Binding the sheet edge of HypA

A glutamate at the edge of a beta sheet offered a binder both a backbone to pair with and a charge to answer. It belonged to the target, the hydrogenase maturation factor HypA from Gammaproteobacteria. All structures and binding effects described here were computed, not measured.

Target sequence: MHELSLCRSLLRQILEVAEQHRVLAVTVVRLQVGPLSGVEPELLKTAFPLAAAGTLAESAKLNLTATCIEVYCGSCKKRSRAASNQLSCTSCGSCSTQLVSGDELILESVELTLDELSAIKCP

Starting minibinder, 94 residues: QRRRRGPLQRIFFFGPLFYGVVVPDPRAAERVVRAFRRARRLMRERRPRLSEEEARRLFFEYFEILLRRLFRELDPDAEFLGAQRLEAPPLRQQ

Predicted structure:
């Protein structure tokens, strides 16, 4: 349900781009998923083909890449990698950190196959 | 002039600015994606001190340098396959 609604929203954006460029098909969709995003990657993989059926993206591959969790330490004034179960600073151990990345879902890129009847024809 | 064999691919990158790259095949597409991710990673490491506009400009400079190098190595006709900034439709809604 939640993941299906996300896929429909993503596909609306993707198909708008595809229509503007007169393409034959969307072949790859690349998403970046944060571990703290609240989005389940396996459910997303199941929902995507359901949402894409009957569209220019119906045969597209969904490529998911996990993002890293990064925090900014107020004590060290630096960013560091963190774990989903421990958001403290790995340098000094402070718990005074702010999440910089790791809670996002990002549409990174799409690959489109161009029409054989491209806008430029070579005589 | 003859039509090229096989369809061309276009990769549209989403983000602060929208960016299209025409590539000859899926192997080139994967290398372009790696270049994009490298440029984004480098900018993320430096971005806390820059305005959003400065970060966008620096990102495009890095990304274009990587693409020019990549296309010279892959295809002597890389000028045709160069990066192109596109008008972006990605409204957060509707």
């Amino acid at each position: 349900m939640h993941e299906l609604s996300l896929c429909r929203s993503l596909l609306r954006q993707i198909l708008e781009v595809a229509e503007q460029h007169r393409v034959l098909a969307v072949t790859v969709v690349r998403l970046q998923v944060g571990p703290l995003s609240g989005v389940e990657p396996e459910l997303l993989k199941t929902a995507f083909p359901l949402a894409a059926a009957g569209t220019l993206a119906e045969s597209a591959k969904l490529n998911l890449t996990a993002t890293c969790i990064e925090v900014y330490c107020g004590s060290c004034k630096k960013r560091s990698r963190a774990a989903s179960n421990q958001l403290s600073c790995t340098s000094c151990g402070s718990c005074s950190t702010q999440l910089v990345s790791g809670d996002e879902l990002i549409l990174e890129s799409v690959e489109l196959t161009l029409d054989e009847l491209s806008a430029i024809k070579c005589p | 002039q003859r039509r090229r064999r096989g369809p061309l691919q276009r990769i549209f990158f989403f983000g602060p600015l929208f960016y299209g790259v025409v590539v000859p095949d899926p192997r080139a597409a994967e290398r372009v994606v790696r270049a994009f991710r490298r440029a984004r990673r480098l900018m993320r490491e430096r971005r806390p001190r820059l305005s959003e506009e400065e970060a966008r400009r620096l990102f495009f400079e890095y990304f274009e340098i990587l693409l020019r190098r990549l296309f010279r190595e892959l295809d002597p006709d890389a000028e045709f396959l160069g990066a192109q900034r596109l008008e972006a439709p990605p409204l957060r809604q509707q």

The binder's first strand lay along this edge, its Leu8, Arg10, Phe12 and Phe14 making backbone hydrogen bonds with target Leu114, Leu112, Val110 and that glutamate, Glu108. Its first helix added salt bridges. Each round altered the best design so far, called the template, and was judged against it.

In round 1, R3L and F13Y were predicted to impair binding severely. Binder Arg3, in the opening loop, had grazed target Glu116, while Phe13 on the first strand had rested against target Ser109. The variant could not be placed reliably, so its contacts offered no explanation.

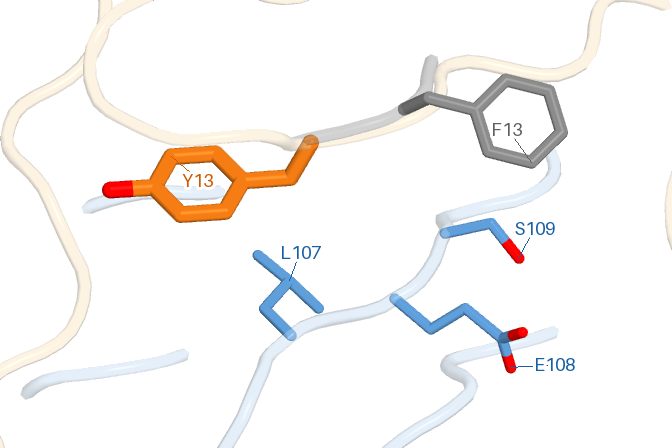
F13Y near target Leu107, Glu108 and Ser109, with the old side chain gray, the new one orange and target residues blue. The close-ups each come from a single predicted structure, whose polar contacts are dashed; some don't hold up in repeat predictions, and the text doesn't count them.

Round 2 combined Q9E and I11E, and predicted binding was again greatly impaired. Binder Gln9 had hydrogen-bonded to target Thr113, and Ile11 had lain against target Glu111. Bringing negative charges near that glutamate may have caused repulsion, but no dependable pose emerged to check this.

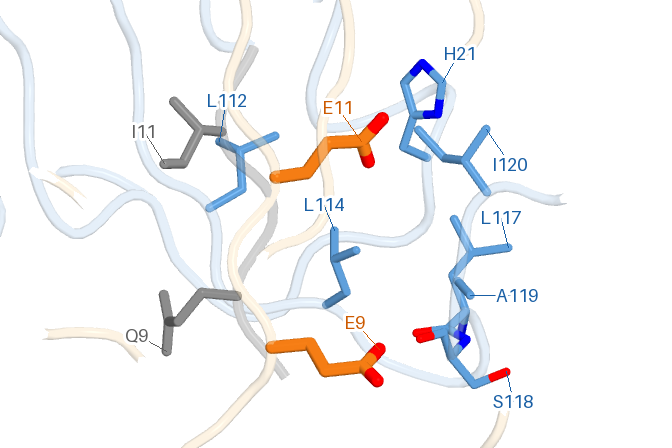
Q9E and I11E, shown with target His21, Leu112 and Leu114.

R37H, in round 3, left predicted binding about the same. On the binder's first helix, histidine exchanged the arginine's salt bridge to target Glu108 for a hydrogen bond. Salt bridges from binder Glu30 and Arg44 also disappeared, suggesting that these charge pairs contributed little in this pose.

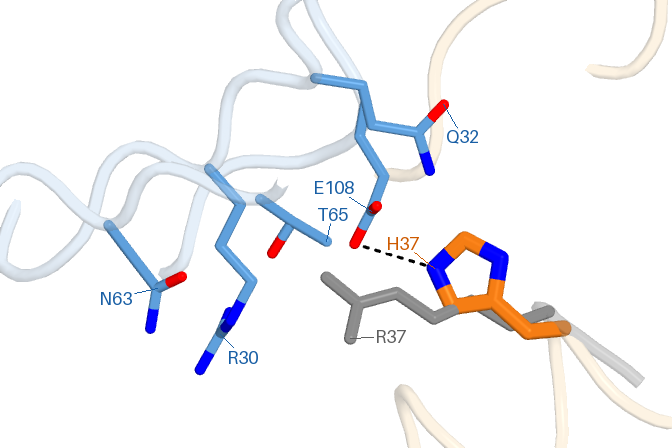
R37H among target Arg30, Gln32 and Glu108.

Round 4 tried F12Y, with no appreciable effect on predicted binding. The tyrosine kept the strand's backbone bond to target Val110 and its contact with Val17, reached Leu112, and hydrogen-bonded to His21. The cost of removing water from its hydroxyl may have offset those gains.

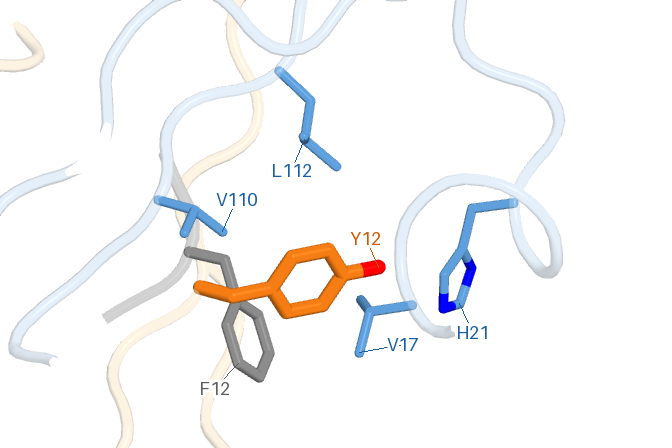
F12Y beside target Val17, His21, Val110 and Leu112.

Together, R10H, I11N and R44H were predicted to impair binding sharply in round 5. Binder Arg10 had touched target Leu114, Ile11 had touched target Glu111, and Arg44 had formed a salt bridge with target Glu70. No trustworthy pose remained. Asparagine suits strands less well than isoleucine, but no single change could be blamed. The starting design was still the template.

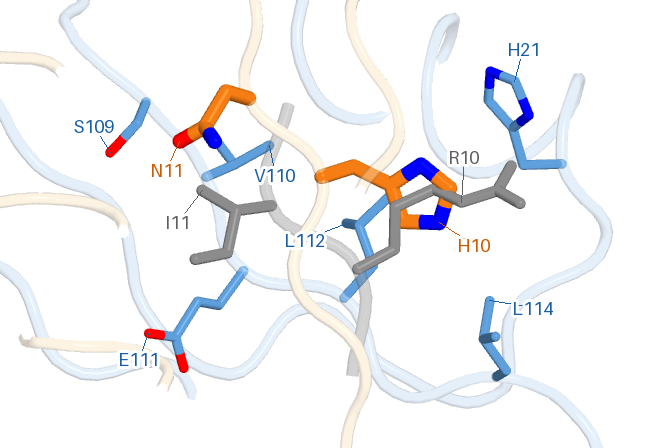
R10H and I11N near target Glu111, Leu112 and Leu114, with the variant laid onto the earlier design's pose.

In round 6, R10V was predicted to improve binding, and it entered the template. Whereas binder Arg10 had paired with target Leu112, Val10 only brushed target Arg30 and Ser109 through Glu111, and the pose shifted. Binder Gln9 left target Thr113 and paired with Leu112, while binder Pro7 took over the backbone bond to target Leu114 and reached Ala119. The strand had apparently slipped by one residue. Because side chains alternate along a strand, such a slip exchanges the surfaces they meet. The benefit probably came from this rearrangement more than from valine's own contacts.

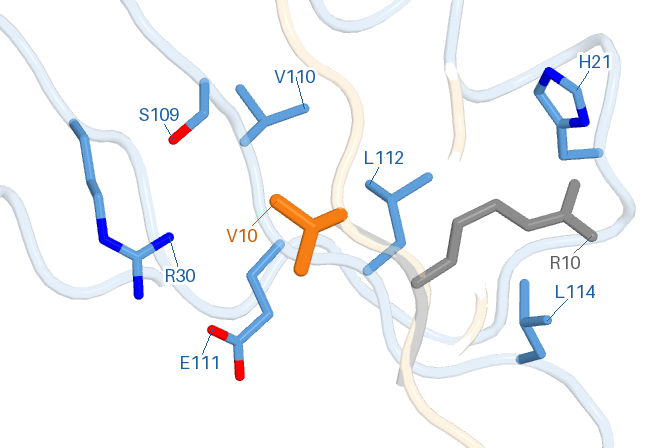
R10V with target Arg30, Glu111, Leu112 and Leu114.

Q93H made little difference to predicted binding in round 7. Neither glutamine nor histidine at this position in the binder's tail held a steady contact. The pose moved, separating binder Pro7 from target Ala119.

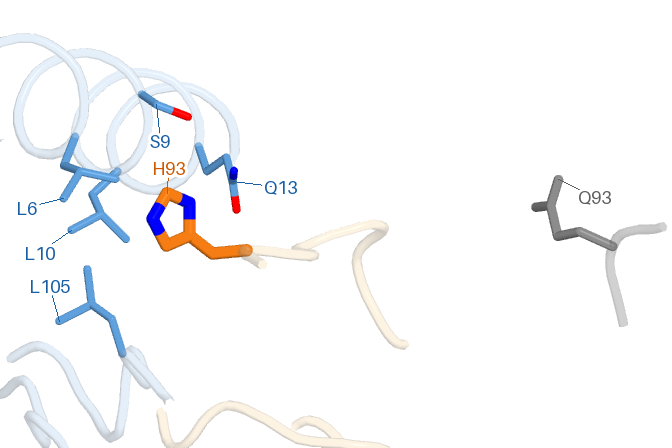
Q93H near target Leu6, Leu10 and Leu105, with the old binder laid onto the new pose.

Round 8 introduced L91F, and predicted binding stayed level. The leucine in the binder's tail had found no lasting partner, whereas phenylalanine met target Gln13. The pose also shifted, returning the backbone bond with target Leu114 from binder Pro7 to Leu8, so gains and losses may have balanced.

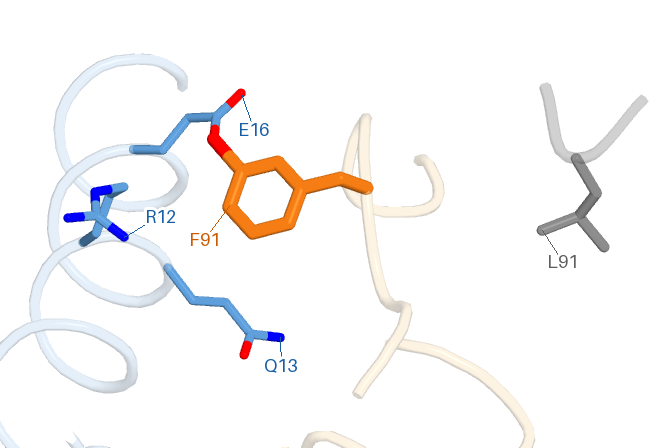
L91F near target Arg12, Gln13 and Glu16, with the old binder laid onto the new pose.

The charge reversal E30R, in round 9, was predicted to leave binding essentially unchanged. Neither side chain on the binder's first helix engaged the target steadily, which may explain the tolerance, although the pose moved again. The template still carried only R10V.

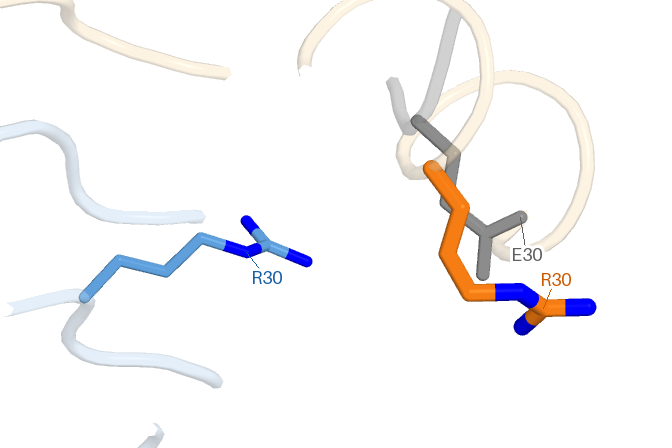
The binder's E30R change, shown with the target's Arg30.

Round 10 brought Q9L, D75G and Q93H, which together improved predicted binding and were all kept. Binder Leu9 retained the backbone bond to target Leu112 and extended its side-chain contacts from Leu114 to His21 and Leu112, a largely nonpolar patch suited to leucine. In the tail, His93 now hydrogen-bonded to target Asp103 and lay against Leu105, where glutamine had made no steady contact. Binder loop position 75 stayed out of the interface. Since Q93H alone had been neutral, Leu9 was a plausible contributor, though its effect was not isolated.

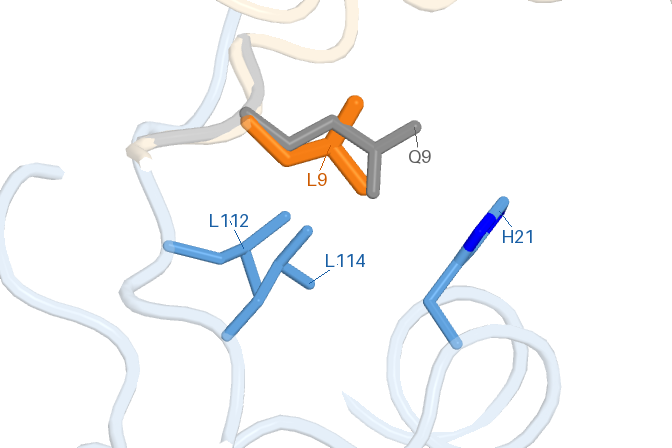
Q9L beside target His21, Leu112 and Leu114.

P7W was predicted to impair binding in round 11. Tryptophan preserved the binder loop's backbone bond to target Leu114 but lost proline's packing there, even as binder Val22 gained contact with that leucine. The compact, rigid proline may have fitted the entrance to the strand better.

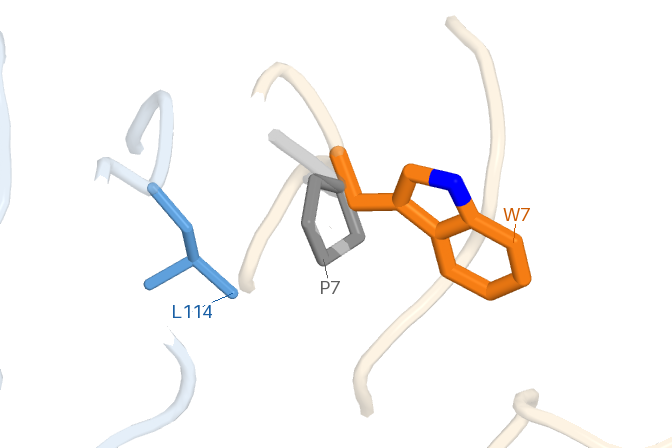
P7W next to target Leu114.

In round 12, L9R, E87F and Q94M impaired predicted binding. Binder Arg9 hydrogen-bonded to target His21 but gave up leucine's nonpolar contacts, and binder Pro7 lost its backbone bond. In the tail, Phe87 replaced a like-charge approach to target Glu16 with packing and a backbone hydrogen bond, while position 94 remained free. The losses around the strand possibly outweighed that relief.

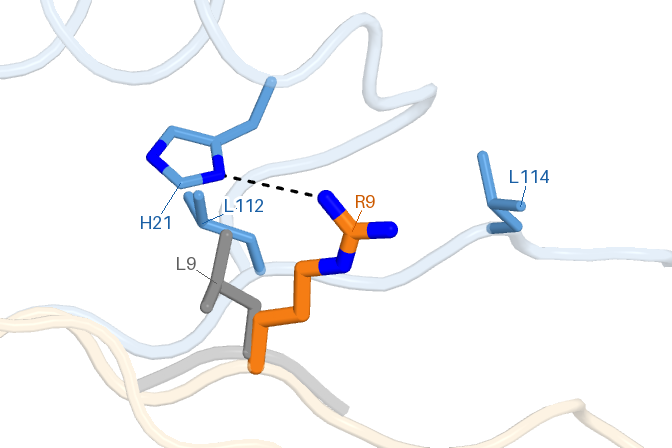
L9R with target His21, Leu112 and Leu114.

Round 13 combined R4S, V10Y and I11Q, and the prediction was impaired binding. Binder Ser4 lost arginine's faint contact with target Glu116, while Tyr10 formed hydrogen bonds to target Arg30 and Glu111, which valine had only skimmed. Binder Gln11 met the same target residues as isoleucine had: Val17, Val110 and Leu112. A polar amide is poorly satisfied among such hydrocarbon side chains, making it a reasonable but unproven suspect.

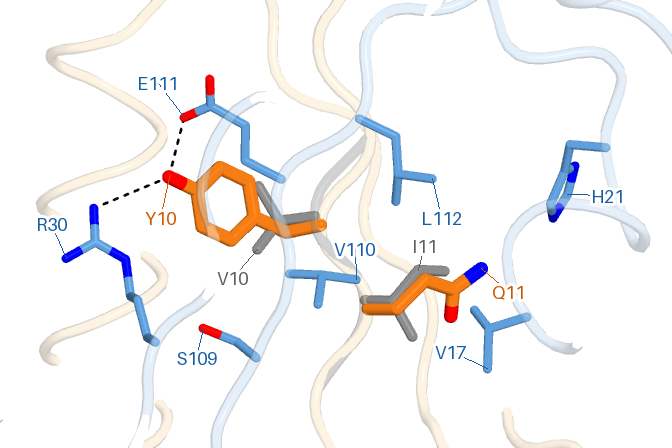
V10Y and I11Q among target Val17, Arg30, Val110, Glu111 and Leu112.

With G6P in round 14, predicted binding hardly moved. Binder Gly6 had made a backbone bond to target Leu114, whereas proline merely brushed that region, and binder Ile11 lost touch with target Leu112. This loop bond appeared dispensable.

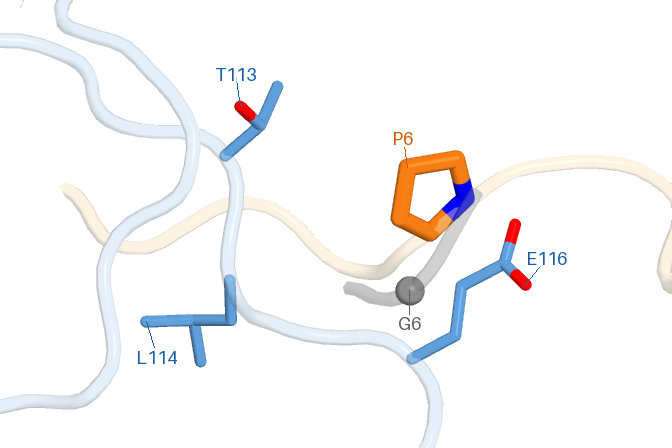
G6P near target Thr113, Leu114 and Glu116.

Round 15 tested R44Y, which was neutral for predicted binding. Both side chains on the binder's first helix scarcely reached target Arg79, consistent with a peripheral position. New contacts between binder His93 and target Ser37 brought no evident benefit, and the template from round 10 remained.

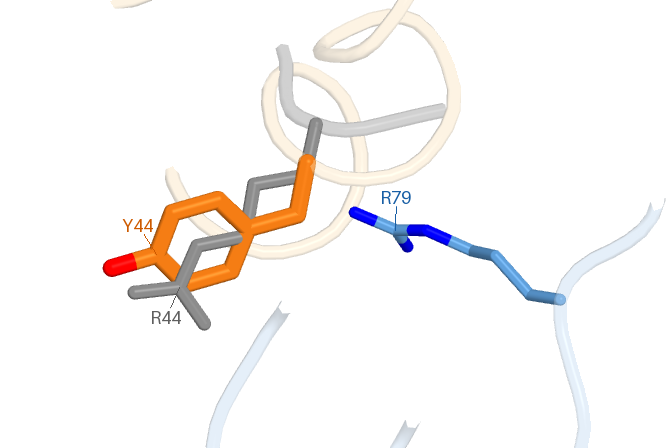
R44Y near target Arg79.

F18E and L91F, in round 16, were predicted to improve binding, and both joined the template. On the binder's second strand, Phe18 had rested on target Val17, which Glu18 only grazed. Binder Leu91 already touched target Leu10 and Leu105 in the preceding template; phenylalanine kept both, adding Ser9 and a backbone hydrogen bond to Gln13. Nearby, binder His93 gained target Leu6 and Ser37, while binder Ile11 traded target Leu112 for His21. The larger ring may have helped because the tail was now seated, unlike in round 8, but F18E could also have contributed.

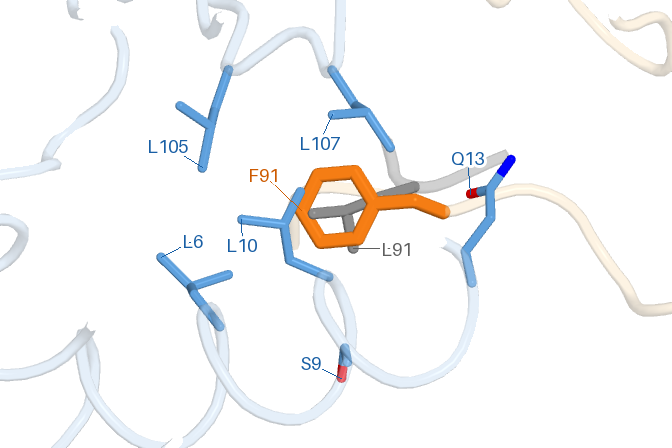
L91F among target Ser9, Leu10, Gln13 and Leu105.

Round 17 tried F13Y alone and left predicted binding much as it was. Binder Phe13 had been touching target Gln13, Val17, Leu107, Ser109 and Val110. Tyrosine kept only Leu107 and the backbone bond to Glu108, and binder Ile11 also lost packing. New backbone bonds from binder Arg4 and Gly6 to target Glu116 and Leu114 may have compensated. Because the strand had shifted since round 1, this result could not pin that earlier loss on R3L.

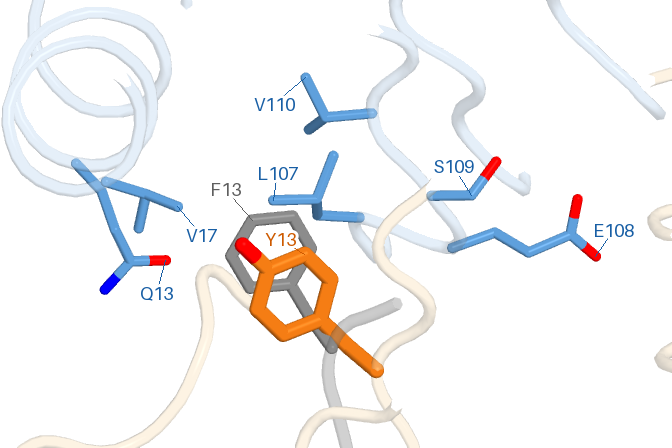
F13Y with target Gln13, Val17, Leu107 and Val110.

In round 18, L9R, E18W and Q84N produced no clear difference in predicted binding and were not retained. Binder Arg9 hydrogen-bonded to target His21 but, of leucine's packing partners, kept only Leu114. Binder Trp18 settled against target Val17 and His21, which glutamate had barely reached, and Asn84 on the third strand lost a slight contact with target Gln20. Tryptophan's broad surface may have made up for the missing leucine.

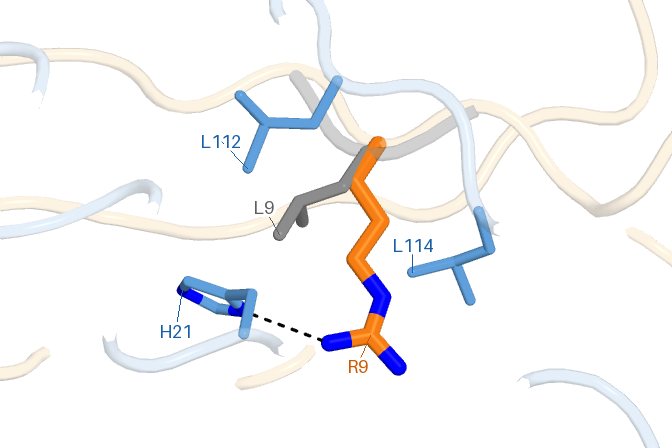
L9R beside target His21, Leu112 and Leu114.

The best design was therefore the template from round 16, carrying Q9L, R10V, F18E, D75G, L91F and Q93H. It was predicted to bind far better than the start, with a confidently modelled interface.

Final sequence: QRRRRGPLLVIFFFGPLEYGVVVPDPRAAERVVRAFRRARRLMRERRPRLSEEEARRLFFEYFEILLRRLFRELGPDAEFLGAQRLEAPPFRHQ

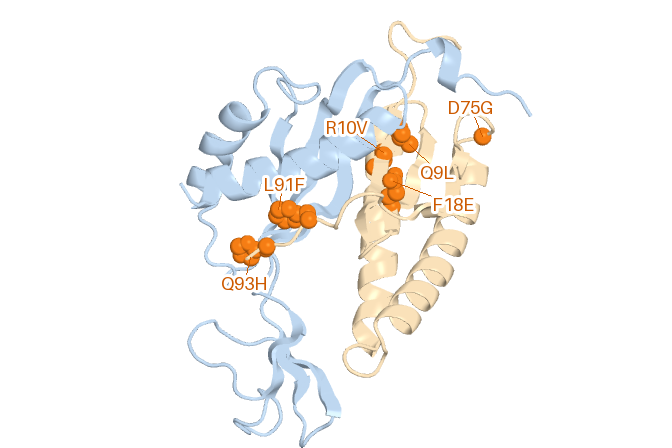
The final complex, with the target pale blue, the binder pale orange and side chains that differ from the start as orange spheres.

The predictions favored a binder whose Pro7, Leu9, Ile11 and Phe13 paired through their backbones with target Leu114, Leu112, Val110 and Glu108, an alignment that arrived with valine at position 10. Nonpolar side chains at binder positions 9, 11 and 13 covered the surface between that sheet edge and the target helix bearing Val17. In the tail, aromatic Phe91 and hydrogen-bonding His93 formed another patch around target Leu105. Binder Arg37 and Arg40 answered the charge of target Glu108, although single changes on their helix mattered little. The predictions argued against tryptophan at position 7 and, less certainly because the changes came in groups, against polar residues at 11 or giving up nonpolar contact at 9 without replacing it nearby.